Designing a nanobody against an archaeal aspartic protease

A protein surface that mixes charged and nonpolar side chains poses an awkward chemical problem. A binder gains by covering the nonpolar patches, but it pays for every charge that it strips of water without supplying a partner. The site considered here, on a clan AA aspartic protease from Thermoprotei, was such a surface, with arginine and lysine lying among leucines and valines on its strands and glutamates in nearby loops.

Target sequence: MPVRLRIAIRSRLSGKELLVKALVNTGFTSDTPDIAVPVPLAEALGLWPIPREAISVSMETGGGVVEGYVVPQALVVRVVAEDRVSREVVANALINPHIGEVLISDYLAEELGIQILYPRRGIWRFADEQRERRSA

Starting nanobody (VHH) sequence: EVQLQESGGGLVQAGGSLRLSCAASGRTFSLFSMGWFRQAPGKEREFVAEILLAVGITYYADSVKGRFTISRDNAKNTVYLQMNSLKPEDTAVYYCAAESTTGEDFDYWGQGTQVTVSS

Folding the sequences together gives this model.
Amino acid sequence: MPVRLRIAIRSRLSGKELLVKALVNTGFTSDTPDIAVPVPLAEALGLWPIPREAISVSMETGGGVVEGYVVPQALVVRVVAEDRVSREVVANALINPHIGEVLISDYLAEELGIQILYPRRGIWRFADEQRERRSA
Amino acid sequence: EVQLQESGGGLVQAGGSLRLSCAASGRTFSLFSMGWFRQAPGKEREFVAEILLAVGITYYADSVKGRFTISRDNAKNTVYLQMNSLKPEDTAVYYCAAESTTGEDFDYWGQGTQVTVSS
Repeated sequence: MPVRLRIAIRSRLSGKELLVKALVNTGFTSDTPDIAVPVPLAEALGLWPIPREAISVSMETGGGVVEGYVVPQALVVRVVAEDRVSREVVANALINPHIGEVLISDYLAEELGIQILYPRRGIWRFADEQRERRSA
Repeated sequence: EVQLQESGGGLVQAGGSLRLSCAASGRTFSLFSMGWFRQAPGKEREFVAEILLAVGITYYADSVKGRFTISRDNAKNTVYLQMNSLKPEDTAVYYCAAESTTGEDFDYWGQGTQVTVSS
């Protein structure tokens, strides 16, 4: 089972905040803290229909290139565990009409201070702790 | 306190369809998600499907993707599992489960409903 994290996402544009489970996807690499969101979540966060700040982009997938949108620095993300929360990280929202779940980039995962220990077993931890945690 | 009540189980022929329902009652405002697990005789309980109640995002086990659909009616505090193209391997007791906004695991469970798929 892959690692999924419970995260809180707050929109800097609308002020709306929601809890979701997000997949840590090592194939989603970037030089910036990026989070890919499906359209239903973008709508709930007030980012759909797309805002004026959005930039059209082409996104590569395993099945080819698809159209999506980036809203720069639109979301504040934190990991929410039973006994603590992570630091907050401002992330770019990648609105992708062709995904069904939230994906966080390897860059964003590192900025949130998490380490994937056993990807197949779904085991991770906060980088500042010894305690191992299971995928959400 | 949250109570979960499943319904809709039964006997169905392979290739057929069945819809399970799970009604939540009690302090339902604190729930983050609801979902379905199943357990066949002699096997460990396995995840089937989950829906996040606020946003409607869904998650499925690989073995049921494309055949099962989880949905919700927040006004009735009820989730549904539409099971299509059923196979004998889907035979199990199906449990409704719920996770609170403050929990890390599914804390609430129903008593289960039997689904039997005959060849």

All structures and outcomes here were computed, so each statement about binding is a prediction from a modeled interface and not a measurement. Residues are numbered sequentially along each chain, without an antibody numbering scheme. Each step made one mutation in the parent, meaning the best design up to that point, and was compared with that parent.

Step 1. E50I replaced a glutamate in the binder's CDR2 with a branched, nonpolar side chain. The starting design could not be placed reliably on the target, so E50 had no known partners. The mutant was predicted to bind more weakly. It had no dependable binding geometry either, which made the comparison uncertain and left no contacts to explain it. The starting design remained the parent.

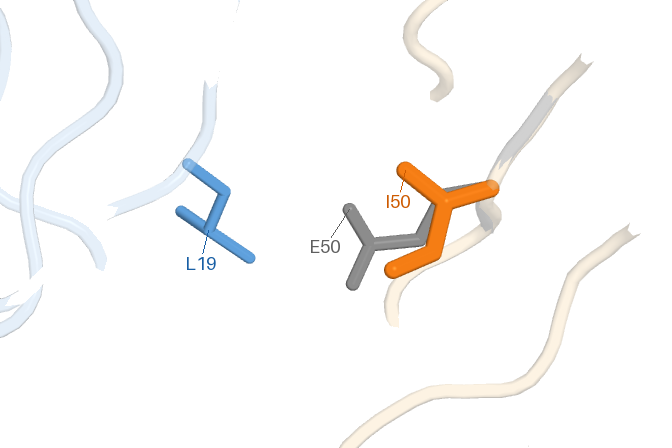
E50I near target L19, with the old binder laid onto the new pose; in the close-ups the old side chain is gray, the new one orange and target residues blue. Here and below, any dashes link polar atoms that lie close in one sampled model; the text goes by what most predictions agree on, which may be fewer bonds.

Step 2. G103S added a small hydroxyl-bearing side chain to CDR3, at a glycine whose contacts were likewise unknown. The mutation was predicted to boost binding. The nanobody now took up a credible position on the target, with the backbone of S103 hydrogen-bonded to target R6. Glycine has the same backbone groups, so that bond alone was an incomplete explanation. Serine allows fewer backbone conformations, however, and may have steadied the loop in a shape suited to the site. G103S was carried forward.

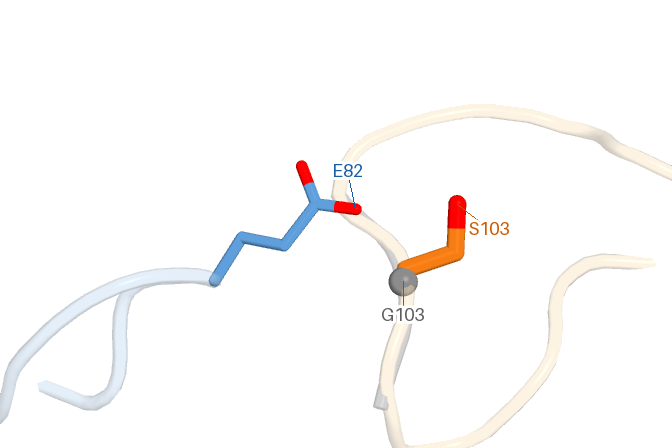
G103S in the binder, shown with target E82.

Step 3. E104D shortened an acidic CDR3 side chain by one methylene. E104 had rested against target E82, hydrogen-bonded to its backbone and formed a salt bridge with target R133, while lying close to the like charges of target E82 and D83. Predicted binding was essentially unchanged. Aspartate kept the contacts with E82, including the charge repulsion, but no longer lay near D83 or paired with R133. Binder V55 also lost its packing against target L18. Relief from some repulsion may have offset these losses. The parent kept E104.

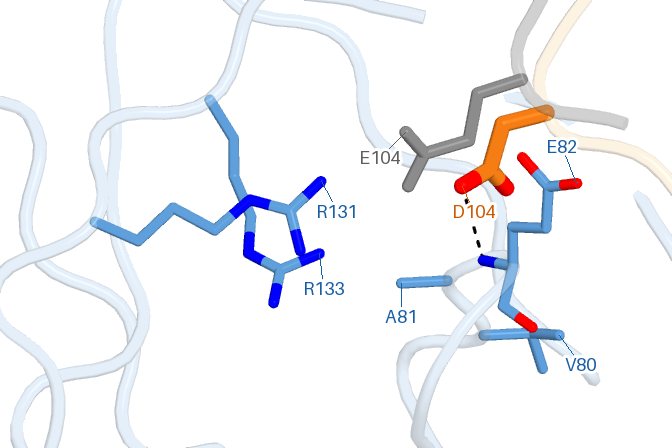
E104D, shown with target V80, A81, E82, R131 and R133.

Step 4. F32Y added a hydroxyl to an aromatic ring in CDR1. The phenylalanine had lain against target R6 and the strand segment L19, V20 and K21. This mutant was predicted to bind far more weakly, and it could no longer be positioned with any certainty. A ring can pack against leucine, valine and the hydrocarbon stems of arginine and lysine. In a close fit of that kind, there may have been neither room nor a polar partner for an extra hydroxyl. F32 was retained.

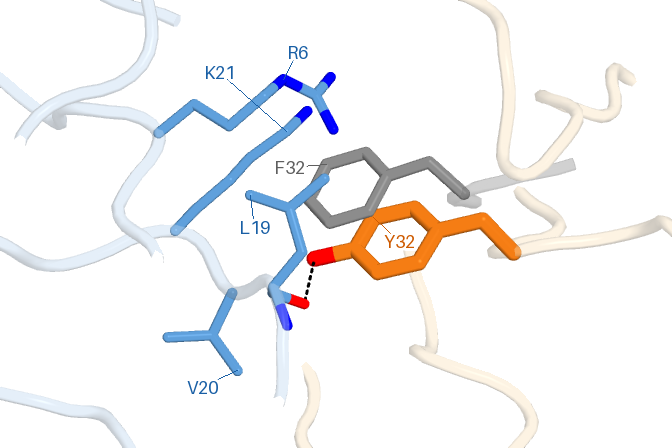
F32Y, shown with target R6, L19, V20 and K21.

Step 5. T101K put a long, positively charged side chain into CDR3. T101 had hydrogen-bonded to target R6 through its backbone and packed against target L19. The lysine variant was predicted to bind more tightly. It kept the backbone bond, although the L19 packing was absent from this model. Elsewhere, binder V55 lost its packing on target L18, and binder E104 lost both its salt bridge to target R133 and its unfavorable proximity to target D83. No new contact accounted for the gain, which may have come from a small adjustment of the loop. G103S + T101K became the parent.

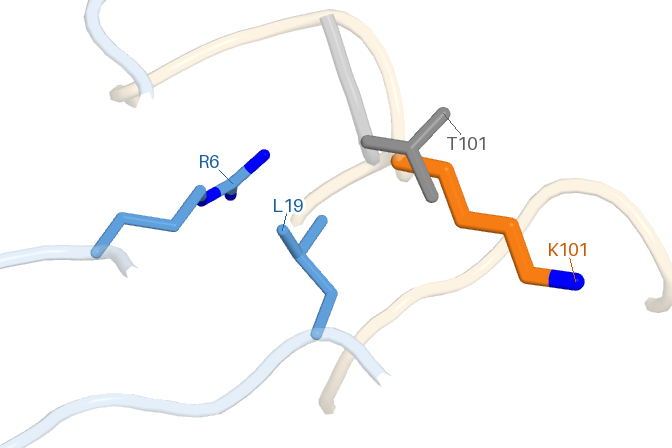
T101K, shown with target R6 and L19.

Step 6. E50Y placed an aromatic ring at CDR2 position 50, where the parent's glutamate formed a salt bridge with target K21. The substitution was predicted to diminish binding. Tyrosine still reached K21, hydrogen-bonding to it and packing against it, but offered no negative charge. A neutral hydrogen bond was probably a poor exchange for an ion pair with a lysine in the interface. The result agreed with the less certain one for isoleucine, and E50 stayed.

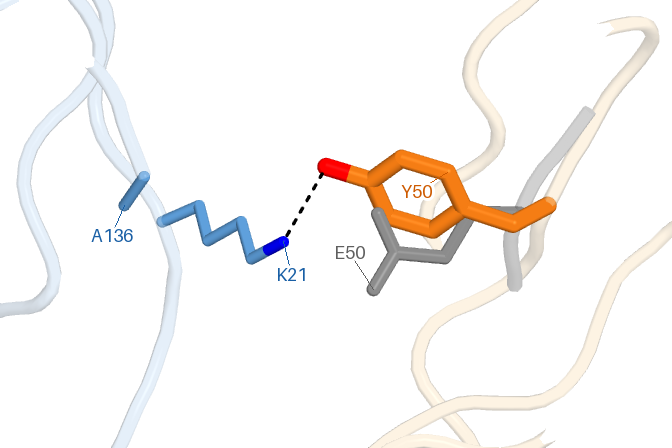
E50Y, shown with target K21 and A136.

Step 7. K101W exchanged the flexible CDR3 lysine, whose backbone bonded to target R6, for a tryptophan. Predicted binding was greatly diminished, and the model no longer settled on a trustworthy complex. Both threonine and lysine had allowed the backbone here to meet R6. The broad, rigid indole may have crowded the neighboring target strand and held the loop away, though there was no reliable structure in which to check this. The parent kept K101.

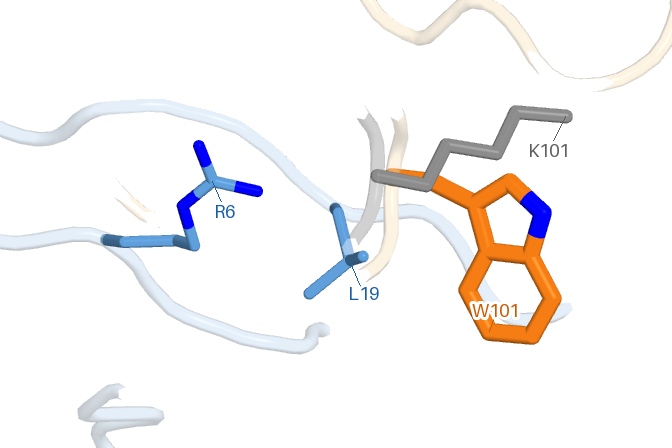
K101W, shown with target R6 and L19.

Step 8. F106W enlarged an aromatic residue farther along CDR3, one that had made no consistent contact with the target. The mutant was predicted to bind about as tightly as the parent. Tryptophan found no lasting partner on the target either. The position apparently lay outside the working interface, where extra ring surface had little to add or disturb. The mutation was not carried forward.

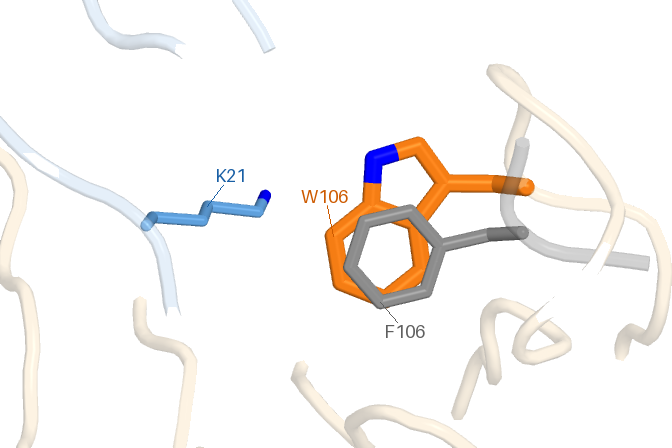
F106W, shown with target K21.

Step 9. F32G removed the CDR1 side chain that covered target R6, L19, V20 and K21. The design was predicted to bind much more weakly, and its placement on the target became unreliable. Losing the ring presumably left a gap over these residues, and glycine may also have loosened CDR1. Together with the tyrosine result, this suggested that the ring was supplying important packing in a confined space. The parent was unchanged.

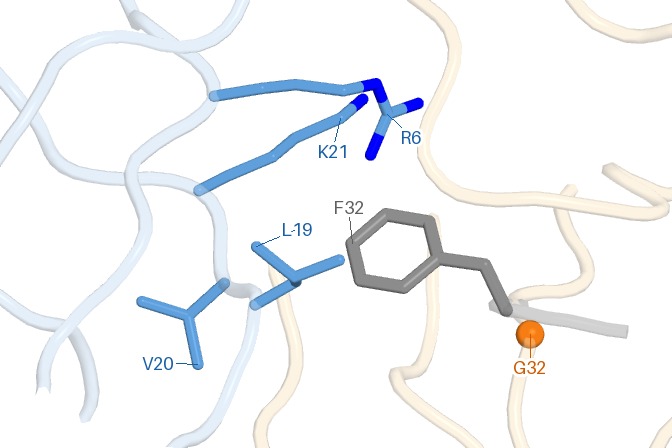
F32G, shown with target R6, L19, V20 and K21.

Step 10. F32W offered a larger, two-ring aromatic system to the same patch of target R6, L19, V20 and K21 that phenylalanine occupied. The mutation was predicted to diminish binding sharply, and no convincing arrangement of the two proteins emerged. Aromatic character was evidently not enough. Like tyrosine, tryptophan adds both bulk and a polar group, and either could have spoiled the fit. F32 again stayed in place.

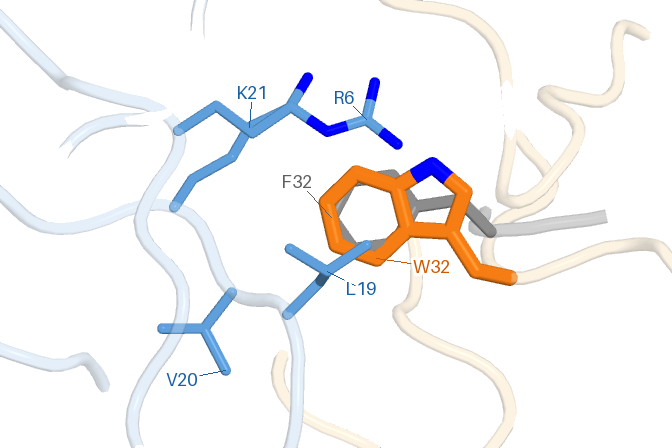
F32W, shown with target R6, L19, V20 and K21.

Step 11. S103T added a methyl group to the CDR3 serine whose backbone hydrogen-bonded to target R6. Predicted binding hardly moved. Threonine preserved the backbone bond, and its methyl brought no further contact. Both residues are small, carry a hydroxyl and restrict the backbone more than glycine does, so they probably served the loop in the same way. The parent kept serine.

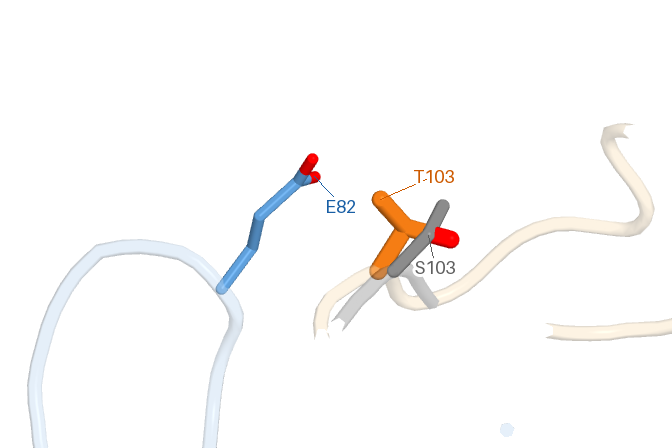
S103T, shown with target E82.

Step 12. V55I lengthened a nonpolar CDR2 side chain by one carbon. V55 had only grazed target L18 and the helical residues P40, L41 and A44. The isoleucine variant was predicted to bind more weakly. It brushed the same residues and also target V20, without packing firmly on any of them. These contacts did not explain the loss, but they showed that a larger hydrophobic residue need not fit a hydrophobic patch more closely. V55 was retained.

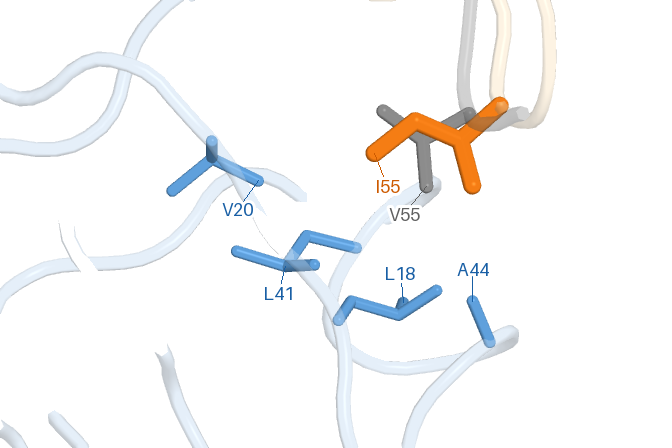
V55I, shown with target L18, V20, L41 and A44.

Step 13. S103G restored the original glycine in a binder that now carried K101. The serine's contact had been its backbone hydrogen bond to target R6. The reversion was predicted to diminish binding, even though glycine made the same bond. The benefit of serine therefore seemed to lie beyond that bond, perhaps in limiting the flexibility of CDR3. This reading also fitted the similar performance of threonine. S103 stayed.

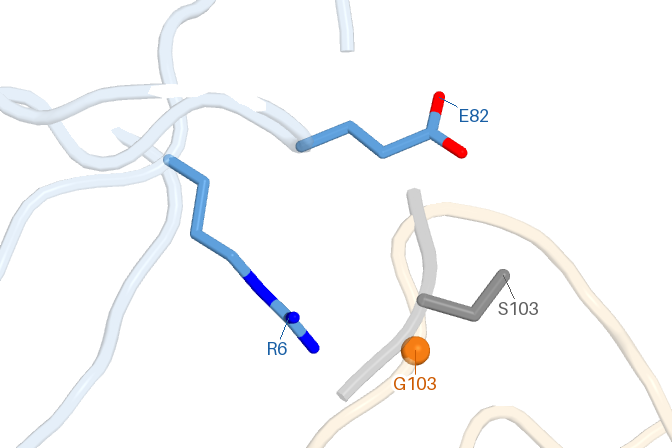
S103G, shown with target R6 and E82.

Step 14. F32I replaced the flat ring lying on target R6, L19, V20 and K21 with a branched aliphatic side chain. The prediction was for far weaker binding, with no well-defined position on the target. Isoleucine is strongly hydrophobic, but it is shorter than phenylalanine and branches next to the backbone. Across glycine, isoleucine, tyrosine and tryptophan, the likeliest lesson was that this patch required the particular size and shape of a phenyl ring. The parent kept F32.

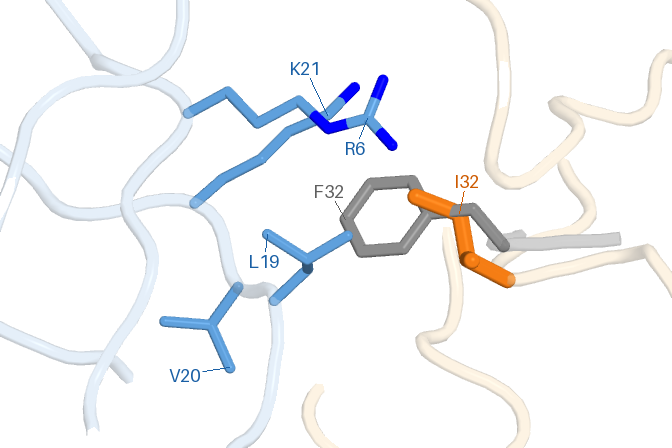
F32I, shown with target R6, L19, V20 and K21.

Step 15. L52R introduced a positive charge into CDR2, at a leucine that had packed against target V20. Binding was predicted to be greatly diminished, and the complex could not be modeled with confidence. V20 is next in the strand to target K21, so arginine probably brought its charge toward an already positive region. Its length may have added a steric cost. The mutation was discarded.

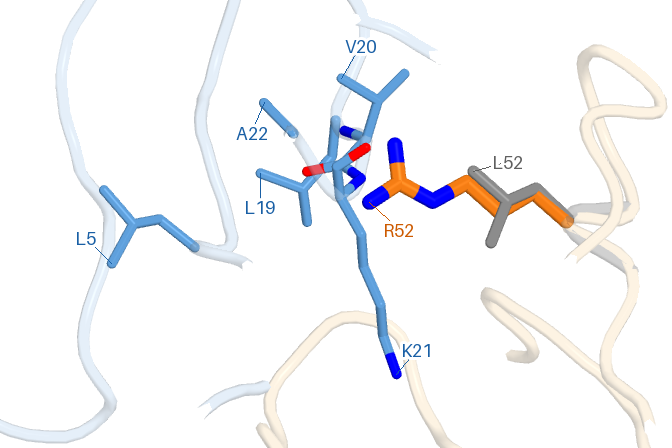
L52R, with the variant laid onto the earlier design's pose and shown with target L5, L19, V20, K21 and A22.

Step 16. L52E put a negative charge in place of the same leucine on target V20. This design was predicted to bind far more tightly. E52 no longer packed on V20, but lay against target K21 and hydrogen-bonded to its backbone, while binder I57 lost its packing on target P38. A carboxylate can accept a hydrogen bond from a strand's exposed backbone NH, which leucine's side chain cannot do. The positive surroundings probably helped too, as the opposite result with arginine suggested, although E52 formed no salt bridge. L52E was carried forward.

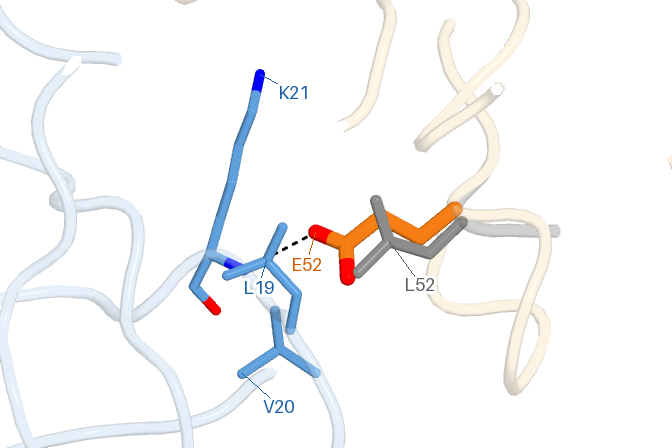
L52E, shown with target L19, V20 and K21.

The best design overall was G103S + T101K + L52E. It was predicted to bind far more tightly than the starting nanobody, although confidence in its modeled interface was only moderate.

Final sequence: EVQLQESGGGLVQAGGSLRLSCAASGRTFSLFSMGWFRQAPGKEREFVAEIELAVGITYYADSVKGRFTISRDNAKNTVYLQMNSLKPEDTAVYYCAAESKTSEDFDYWGQGTQVTVSS

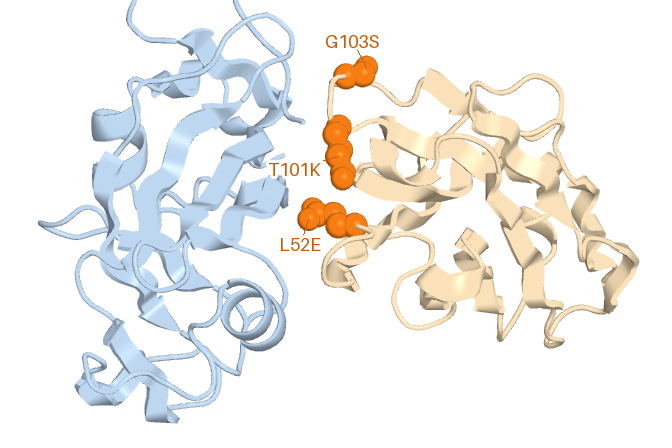
The whole final complex, with the target in pale blue, the binder in pale orange and the side chains that differ from the start as orange spheres.

In the final model, the interface centered on target R6 and K21. Binder F32 packed against both and against target L19 and V20. Binder E50 formed a salt bridge with K21, E52 bonded to that lysine's backbone, and E99 paired with both basic residues. The backbones of binder S100, K101 and S103 hydrogen-bonded to R6, and K101 packed on L19 in this model. Around this center, binder V55 rested on target L41, I57 on target E101, and Y59 on target R4 and E101. Binder E104 lay against target A81 and E82, bonding to the E82 backbone despite the nearby like charge. Binder positions 57, 59, 99 and 100 were never mutated, so their importance rested on the model alone.

For this target, the predictions favor a binder with phenylalanine at position 32 and glutamates at 50 and 52, facing target K21. They favor a CDR3 that presents its backbone to target R6, with lysine at 101 and serine or threonine at 103. Valine is preferred to isoleucine at 55, while either acidic residue at 104 and either tested aromatic at 106 appear acceptable. The changes to avoid, on these predictions, are replacing F32, removing the charge at 50, and placing arginine at 52, tryptophan at 101 or glycine at 103.